# Reshaping a nanobody against phosphoglycolate phosphatase

The target is phosphoglycolate phosphatase from Rhodospirillales, possibly a single domain of it: MCTLIFDLDGTLIDSLPDVVAASNRLLAEAGRRSIDRAEGAAMVGEGAAPLIERLFEATGDPAEAAEVPALVERFVGFYRDHPADETIIYPGVIETLEALAAHHVPMGICTNKPHEMSMLVMAALGLDRFFSSVIGGGAISVKKPDPAHLLAVVEAMGADPETCVFVGDSPTDVETARRADIPVIAVSYGYSRVPPTELGADCLIDHFADLLPALDRGMGPCRAILRSPDI

The starting nanobody is: QVQLAETGGGLVQPGGARTLSCAASESISKFIVMGWYRQAPGKPRELVAEIWGKSYKRYGDSLKGRFTISRDNAANTVNLQMNNLAPEDTALYYCNAARLYDGQVLAYWGQGTQVTVSS

This is the structural model for those sequences.
């Protein structure tokens, strides 16, 4: 009856320290200055190729379009070496996902993070056990904010879009959900370049543990989760 | 394993219509996307139409309005209705599908069916 799909970075996990570390190794190999965390936060969320383009533009001459695929592969190589060294799961995430699983709520992942890195990081953090379908960047020909990315996750789960709610942290997530005609809850603690109150989500929560009460108050097909536990 | 079989090609007169059908050897509900591509002689393969999930449709830029893609769950097919055909639509038309299996996206292609619009 209720199906949840989540963004990964900035929603479930704070991956920025490891993304910045891998970025800085790529930049060092290219003879460029390092970036800091604040710069990194402004660059993530739209996939690896935009990240590479922003890294190179911020640190010198832009990367040539023909070079970007190879640079993405090099970045992924650096990231693969240390995928979860500093990455943490946000407070309340594990407990909330366990409660949702206990109520038999199907869960999936829709992320622009490179697909193989998404799988690796989730396995390293023990998150993979919660999600029946994961589609990351590059696994299919489209990515957020294209609604086809979210709808592909819904289909892979065997779910009906009318029973789905998307949870994310960025303008990209809200746009994706809106274009897919799926309700969206935003978290305020992620990597949004836009103030969280201006995201235009159907609901904004400050802590992941607030997800269950938010669903109960007004998310249609998910409204009764807290009232009808199914053990 | 998964096989896609196209039917409905052949010779058609200008202004005519034709429906292409793609049958899958497994349930089409297992695919996250199904669609049609075409390749005319001397040109790269190009998207004609695709359907993501149950109902989200996308079309090639110049084909919108003349071509319609649909799923037929009962027949287990994905169909392409082509109207007002012109010689420029002469091409080999391929069915394409993808699914998520064991953490990987797997893509499948049919052998193609020729559509020839006479001049």
């Amino acid at each position: 009856m209720c199906t949840l799909i989540f963004d990964l970075d900035g929603t479930l996990i704070d991956s920025l320290p490891d993304v910045v570390a891998a970025s800085n190794r790529l930049l060092a190999e290219a003879g460029r200055r390092s970036i800091d965390r604040a710069e990194g936060a402004a660059m993530v969320g739209e996939g690896a190729a935009p990240l590479i383009e922003r890294l190179f533009e911020a640190t010198g001459d832009p990367a040539e379009a023909a070079e970007v695929p190879a640079l993405v592969e090099r970045f992924v190589g650096f990231y693969r070496d240390h995928p979860a060294d500093e990455t943490i799961i946000y407070p309340g995430v594990i407990e909330t996902l366990e409660a949702l699983a206990a109520h038999h709520v199907p869960m999936g992942i829709c992320t622009n993070k490179p697909h193989e890195m998404s799988m690796l990081v989730m396995a390293a953090l023990g998150l993979d056990r919660f999600f029946s379908s994961v589609i990351g960047g590059g696994a299919i020909s489209v990515k957020k904010p294209d609604p086809a990315h979210l709808l592909a996750v819904v289909e892979a789960m065997g779910a009906d879009p009318e029973t789905c709610v998307f949870v994310g942290d960025s303008p990209t997530d809200v746009e994706t959900a809106r274009r897919a005609d799926i309700p969206v809850i935003a978290v305020s603690y992620g990597y949004s370049r836009v103030p969280p109150t201006e995201l235009g989500a159907d609901c904004l929560i400050d802590h992941f543990a607030d997800l269950l009460p938010a669903l109960d108050r007004g998310m249609g097909p998910c409204r009764a989760i807290l009232r009808s536990p199914d053990i | 394993q998964v096989q896609l079989a196209e039917t409905g090609g052949g010779l058609v007169q200008p202004g005519g219509a034709r429906t292409l059908s793609c049958a899958a050897s497994e349930s089409i509900s297992k695919f996250i996307v199904m669609g049609w591509y075409r390749q005319a002689p001397g040109k790269p393969r190009e998207l004609v139409a695709e359907i993501w999930g149950k109902s989200y449709k996308r079309y090639g830029d110049s084909l919108k309005g003349r071509f319609t893609i649909s799923r037929d769950n009962a027949a287990n097919t994905v169909n392409l209705q082509m109207n007002n055909l012109a010689p420029e639509d002469t091409a080999l038309y391929y069915c394409n599908a993808a699914r998520l299996y064991d953490g990987q996206v797997l893509a499948y292609w049919g052998q193609g069916t020729q559509v020839t619009v006479s001049s």

The site spans two target helices, a strand and nearby loops. The nanobody's CDR1 and CDR2 loops meet the helix running through target A148 to A156, while CDR3 reaches the strand at target S133 and the helix at H115. Binder K54 and R71 form salt bridges with target E155.

Every structure and binding outcome here is computed, not measured. Numbering is sequential along each chain rather than by an antibody scheme; residues named from 115 upward are the target's, and the rest are the binder's. Each design is built on the best so far, called the baseline.

## S29R + F31L + L100M

Binder S29 and F31 graze target E155, while L100 rests against S133 and A156. How does this design compare with the baseline?

Its predicted affinity falls short. No reliable pose emerges, so contacts cannot show which replacement is responsible.

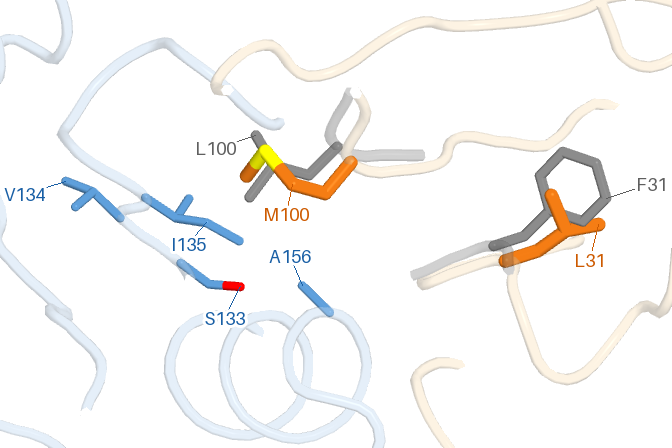
L100M and F31L near target S133, V134, I135 and A156, with old side chains gray, new ones orange and target residues blue. Only one of the repeated predictions is pictured each time, with dashes for its possible hydrogen bonds; the text goes by what most predictions agree on, which may be fewer bonds.

## G53Y + G103A

Binder G53 brushes target L151 and E155, and the G103 backbone hydrogen-bonds to H115. Does replacing both glycines outperform the baseline?

No, it is predicted to underperform badly, with no dependable pose. Tyrosine may be too bulky so near the helix, although G103A could contribute.

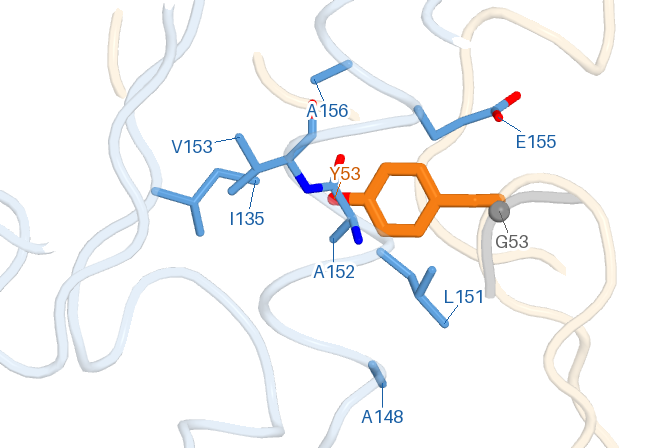
G53Y overlaid on the baseline pose, near target L151, A152 and E155.

## W52Y + L100E

Binder W52 lies against target I140, V142, A148 and A152, and L100 against S133 and A156. Do more polar replacements make the nanobody stick better?

No, predicted binding stays roughly level, and the baseline stands. Y52 keeps V142 and A148 and hydrogen-bonds to S141, as does binder E50, while R58 gains V142. However, E100 touches only S133, and both position 52 and V105 lose I140. The new hydrogen bonds may just offset the lost packing.

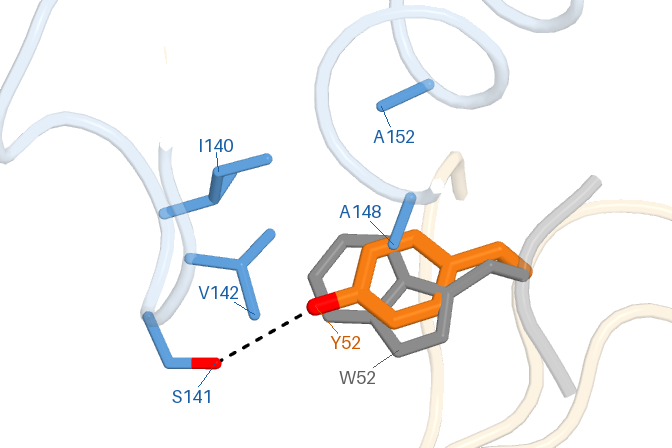
W52Y among target I140, S141, V142, A148 and A152.

## S29N + Y56W

Binder S29 sits at the fringe by target E155, while Y56 in CDR2 covers P147, A148 and L151. Is this design predicted to be the better binder?

No, it is predicted to be far worse, and its placement is uncertain. The larger ring may fit that patch poorly, but its effect cannot be separated from S29N.

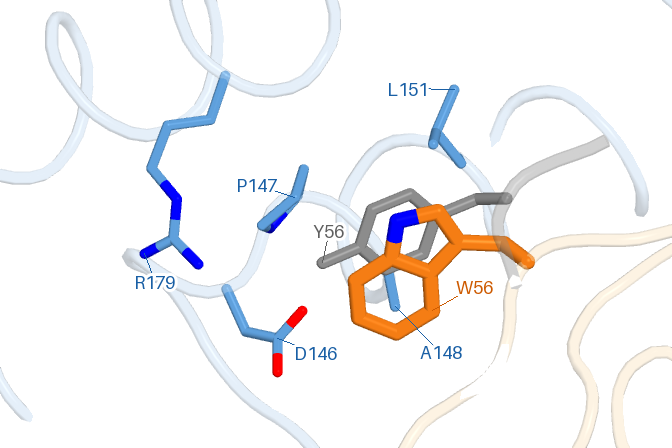
Y56W beside target D146, P147, A148, L151 and R179.

## Y56R + R58K

Beside the Y56 ring and its nonpolar patch, binder R58 forms a salt bridge with target D146. Is a design replacing both at least as good as the baseline?

No, it falls far short in the prediction, without a convincing pose. Lysine keeps the charge at 58 but has less reach, and arginine at 56 gives up aromatic packing. Either could hurt.

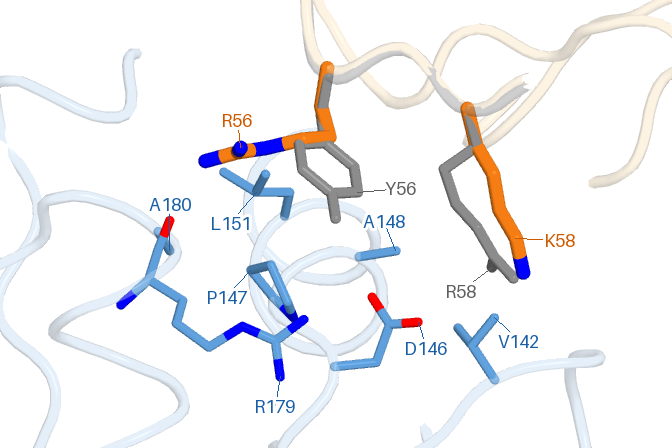
Y56R and R58K overlaid on the baseline pose, near target D146, P147, L151 and R179.

## I32V + G103R

Binder I32 in CDR1 nestles against target A152 and A156, while G103 makes its backbone bond to H115. Where does this design stand against the baseline?

Its computed binding is much weaker, and no pose is trustworthy. Valine may leave a gap over the two alanines, though the arginine could also be responsible.

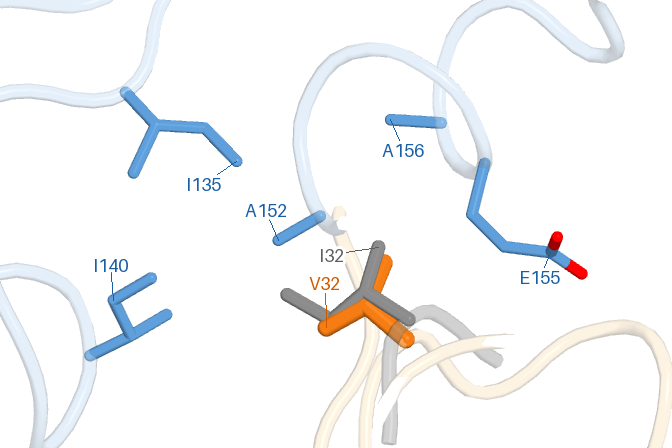
I32V near target I135, A152, E155 and A156.

## F31G + L100D

Binder F31 lightly touches target E155, and L100 contacts S133 and A156. Does this pair beat the baseline at binding?

No, it is expected to do far worse, and its pose is unresolved. Glycine might loosen CDR1, or the short, charged aspartate might shed water without finding a partner.

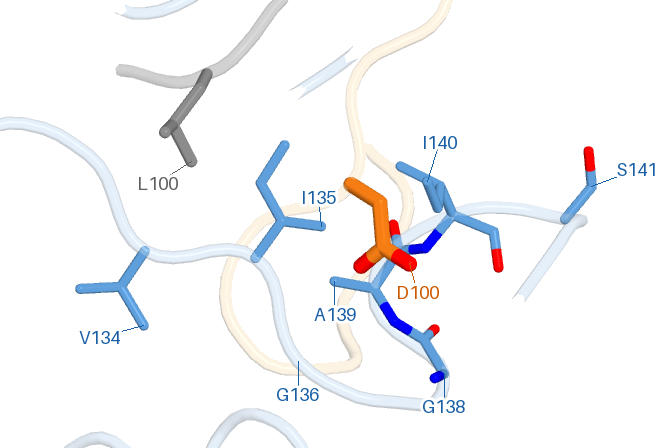
L100D overlaid on the baseline pose, near target V134, I135, A139 and I140.

## D102S + G103Y + L106E

Of these CDR3 residues, only G103 has a steady target contact, its bond to H115. Do the three replacements tighten binding?

No, they make predicted binding much worse. With no credible pose, the contacts offer no explanation.

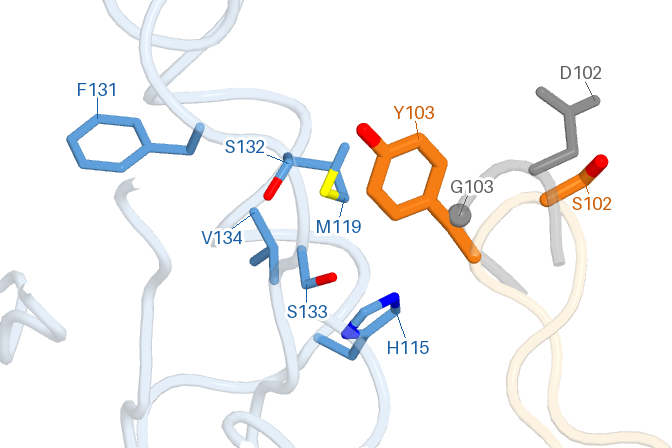
G103Y and D102S near target H115, M119, F131 and S133.

## S55D + G103K

Binder S55 in CDR2 has no lasting target contact, and G103 meets H115 through its backbone. Does the prediction favor this design?

Yes, it is predicted to bind better and becomes the baseline. K103 keeps the H115 bond and adds packing against target M119, while D55 stays off the target. Lysine's long hydrocarbon stem plausibly helps, although D55 may contribute. Arginine has a similar stem and fared poorly alongside I32V, so length alone is no guarantee.

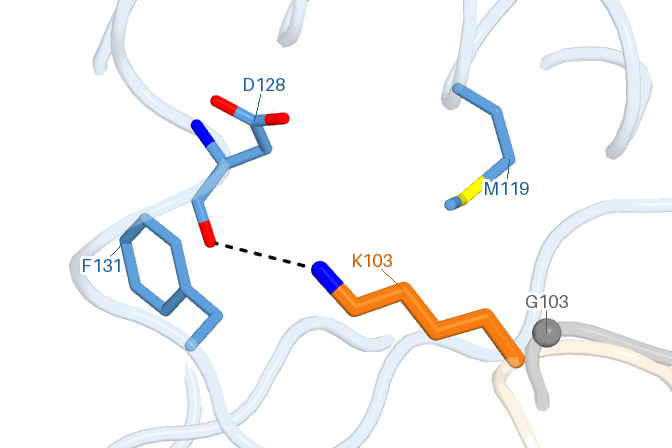
G103K beside target M119, D128 and F131.

## F31W + I32P + G53Y

Binder F31 and G53 skim target E155, and I32 sits on A152 and A156. Does this design at least match the new baseline?

No, its modelled binding falls far below, with no settled pose. Proline may distort CDR1, and both designs carrying G53Y fare badly, which fits crowding at the helix without proving it.

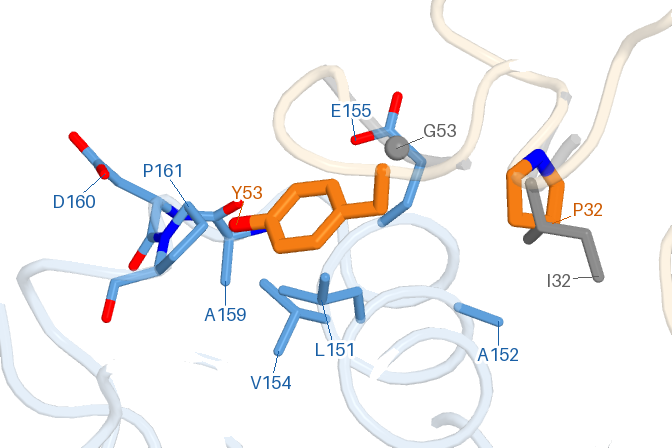
I32P and G53Y overlaid on the baseline pose, near target L151, A152 and E155.

## F31D + Y56N + L100F

Binder F31 borders target E155, Y56 covers P147, A148 and L151, and L100 meets S133 and A156. How does affinity compare after changing all three loops?

It is predicted to trail the baseline by a wide margin, and the nanobody cannot be placed reliably. Every design that replaces Y56 has lost ground, suggesting that tyrosine suits its patch, though each carries other replacements too.

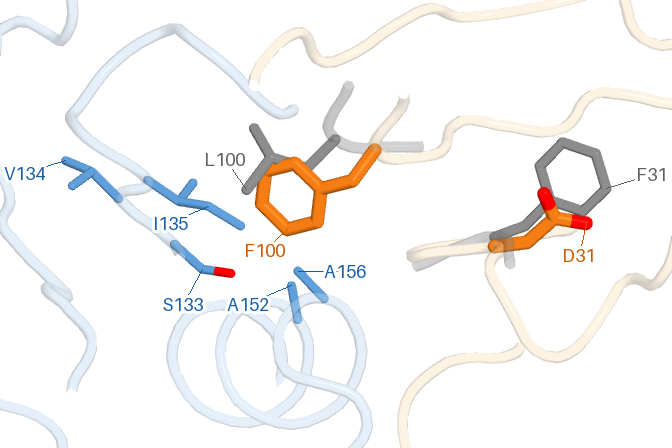
L100F and F31D overlaid on the baseline pose, near target S133, I135, A152 and A156.

## R99Q + L100E

In CDR3, R99 makes no steady target contact, while L100 leans on S133 and A156. Does this design outperform the baseline?

Yes, by a large predicted margin, and both replacements carry forward. E100 keeps both packing contacts and hydrogen-bonds to target S133. Binder K103 gains packing against V134 and a hydrogen bond to the F131 backbone, while Q99 stays out of contact.

Glutamate seems long enough to pack like leucine while offering a polar tip. Yet L100E brought no gain alongside W52Y, so the benefit may depend on R99Q or on the S55D + G103K background.

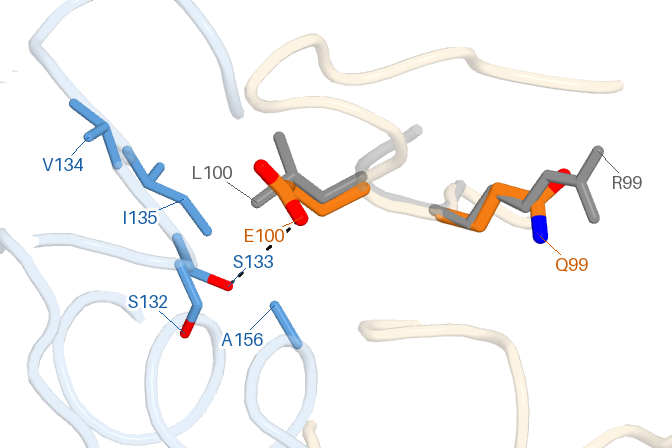
L100E and R99Q near target S132, S133, V134 and A156.

## S29T + K30R + W52Y

Binder S29 grazes target E155, K30 has no stable contact, and W52 lies against I140, V142, A148 and A152. Do these replacements improve the grip?

No, predicted binding stays about where it was, and the baseline is kept. Y52 and binder E50 hydrogen-bond to S141, Y56 bonds to D146, and K103 touches S132. Positions 52 and 105 again lose I140, which may cancel those gains.

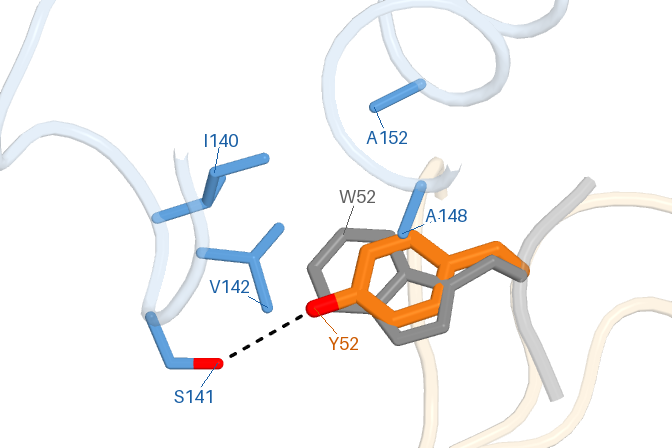
W52Y with target I140, S141, V142, A148 and A152.

## S29T + W52Y

This design replaces the same S29 beside target E155 and W52 against I140 and its neighbors, but leaves K30 alone. Is it the better predicted binder?

No, it is predicted to be comparable, so the baseline remains. The hydrogen bonds to S141 and D146 return, as does the loss of I140. The similar outcome suggests that K30R matters little here.

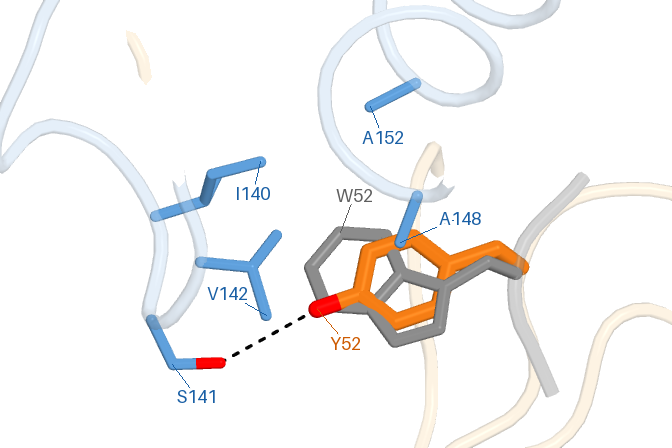
W52Y next to target I140, S141, V142, A148 and A152.

## K30R + Y101I + D102N

Binder K30 in CDR1, like Y101 and D102 in CDR3, makes no persistent target contact. Does this design clear the bar set by the baseline?

Yes, it is predicted to surpass it, and all three replacements are kept. None of the new residues steadily touches the target, but binder E100 gains a hydrogen bond to the V134 backbone. The CDR3 replacements may help position their neighbor, though neither is tested alone.

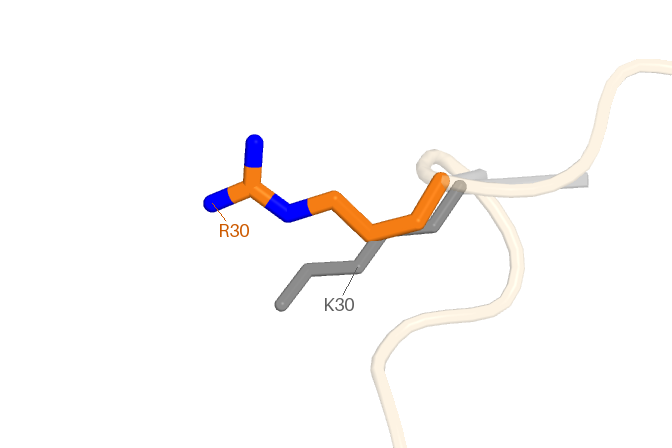
K30R, with no target residue close enough to be drawn.

## S55D + G103K + R99Q + L100E + K30R + Y101I + D102N

The best design overall combines these replacements: QVQLAETGGGLVQPGGARTLSCAASESISRFIVMGWYRQAPGKPRELVAEIWGKDYKRYGDSLKGRFTISRDNAANTVNLQMNNLAPEDTALYYCNAAQEINKQVLAYWGQGTQVTVSS

It is predicted to bind far better than the starting nanobody, with a confidently modelled interface.

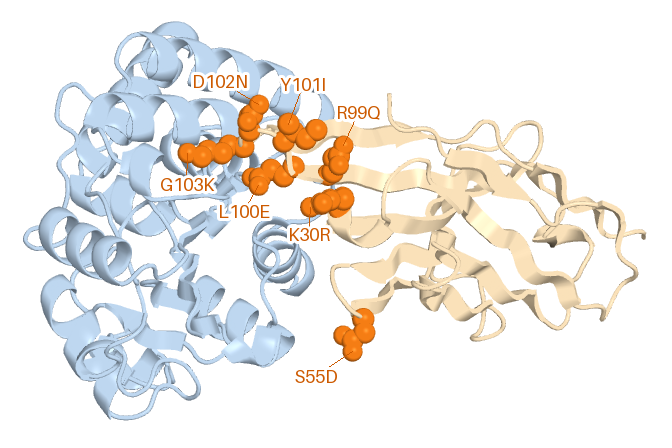
The final complex, with the target pale blue, the binder pale orange and side chains that differ from the start as orange spheres.

## What this target wants from a binder

The predictions favor a nonpolar core: binder I32 against target A152 and A156, Y56 over P147, A148 and L151, and V105 on A139 and I140. Position 52 accepts tryptophan or tyrosine, trading packing for hydrogen bonding. Binder R58 keeps its salt bridge to D146, whereas the starting salt bridges to E155 are absent from the final model.

In CDR3, they favor long side chains with polar tips. E100 hydrogen-bonds to target S133 and the V134 backbone. K103 lies along M119 and V134, bonds to the D128 and F131 backbones, and retains its backbone bond to H115.

They disfavor designs that replace Y56 or I32, put tyrosine at 53, or use methionine, aspartate or phenylalanine at 100. Designs replacing F31, or carrying alanine, arginine or tyrosine at 103, also lose predicted binding. Each of these replacements came with others, so the cautions are firmest for the combinations tried.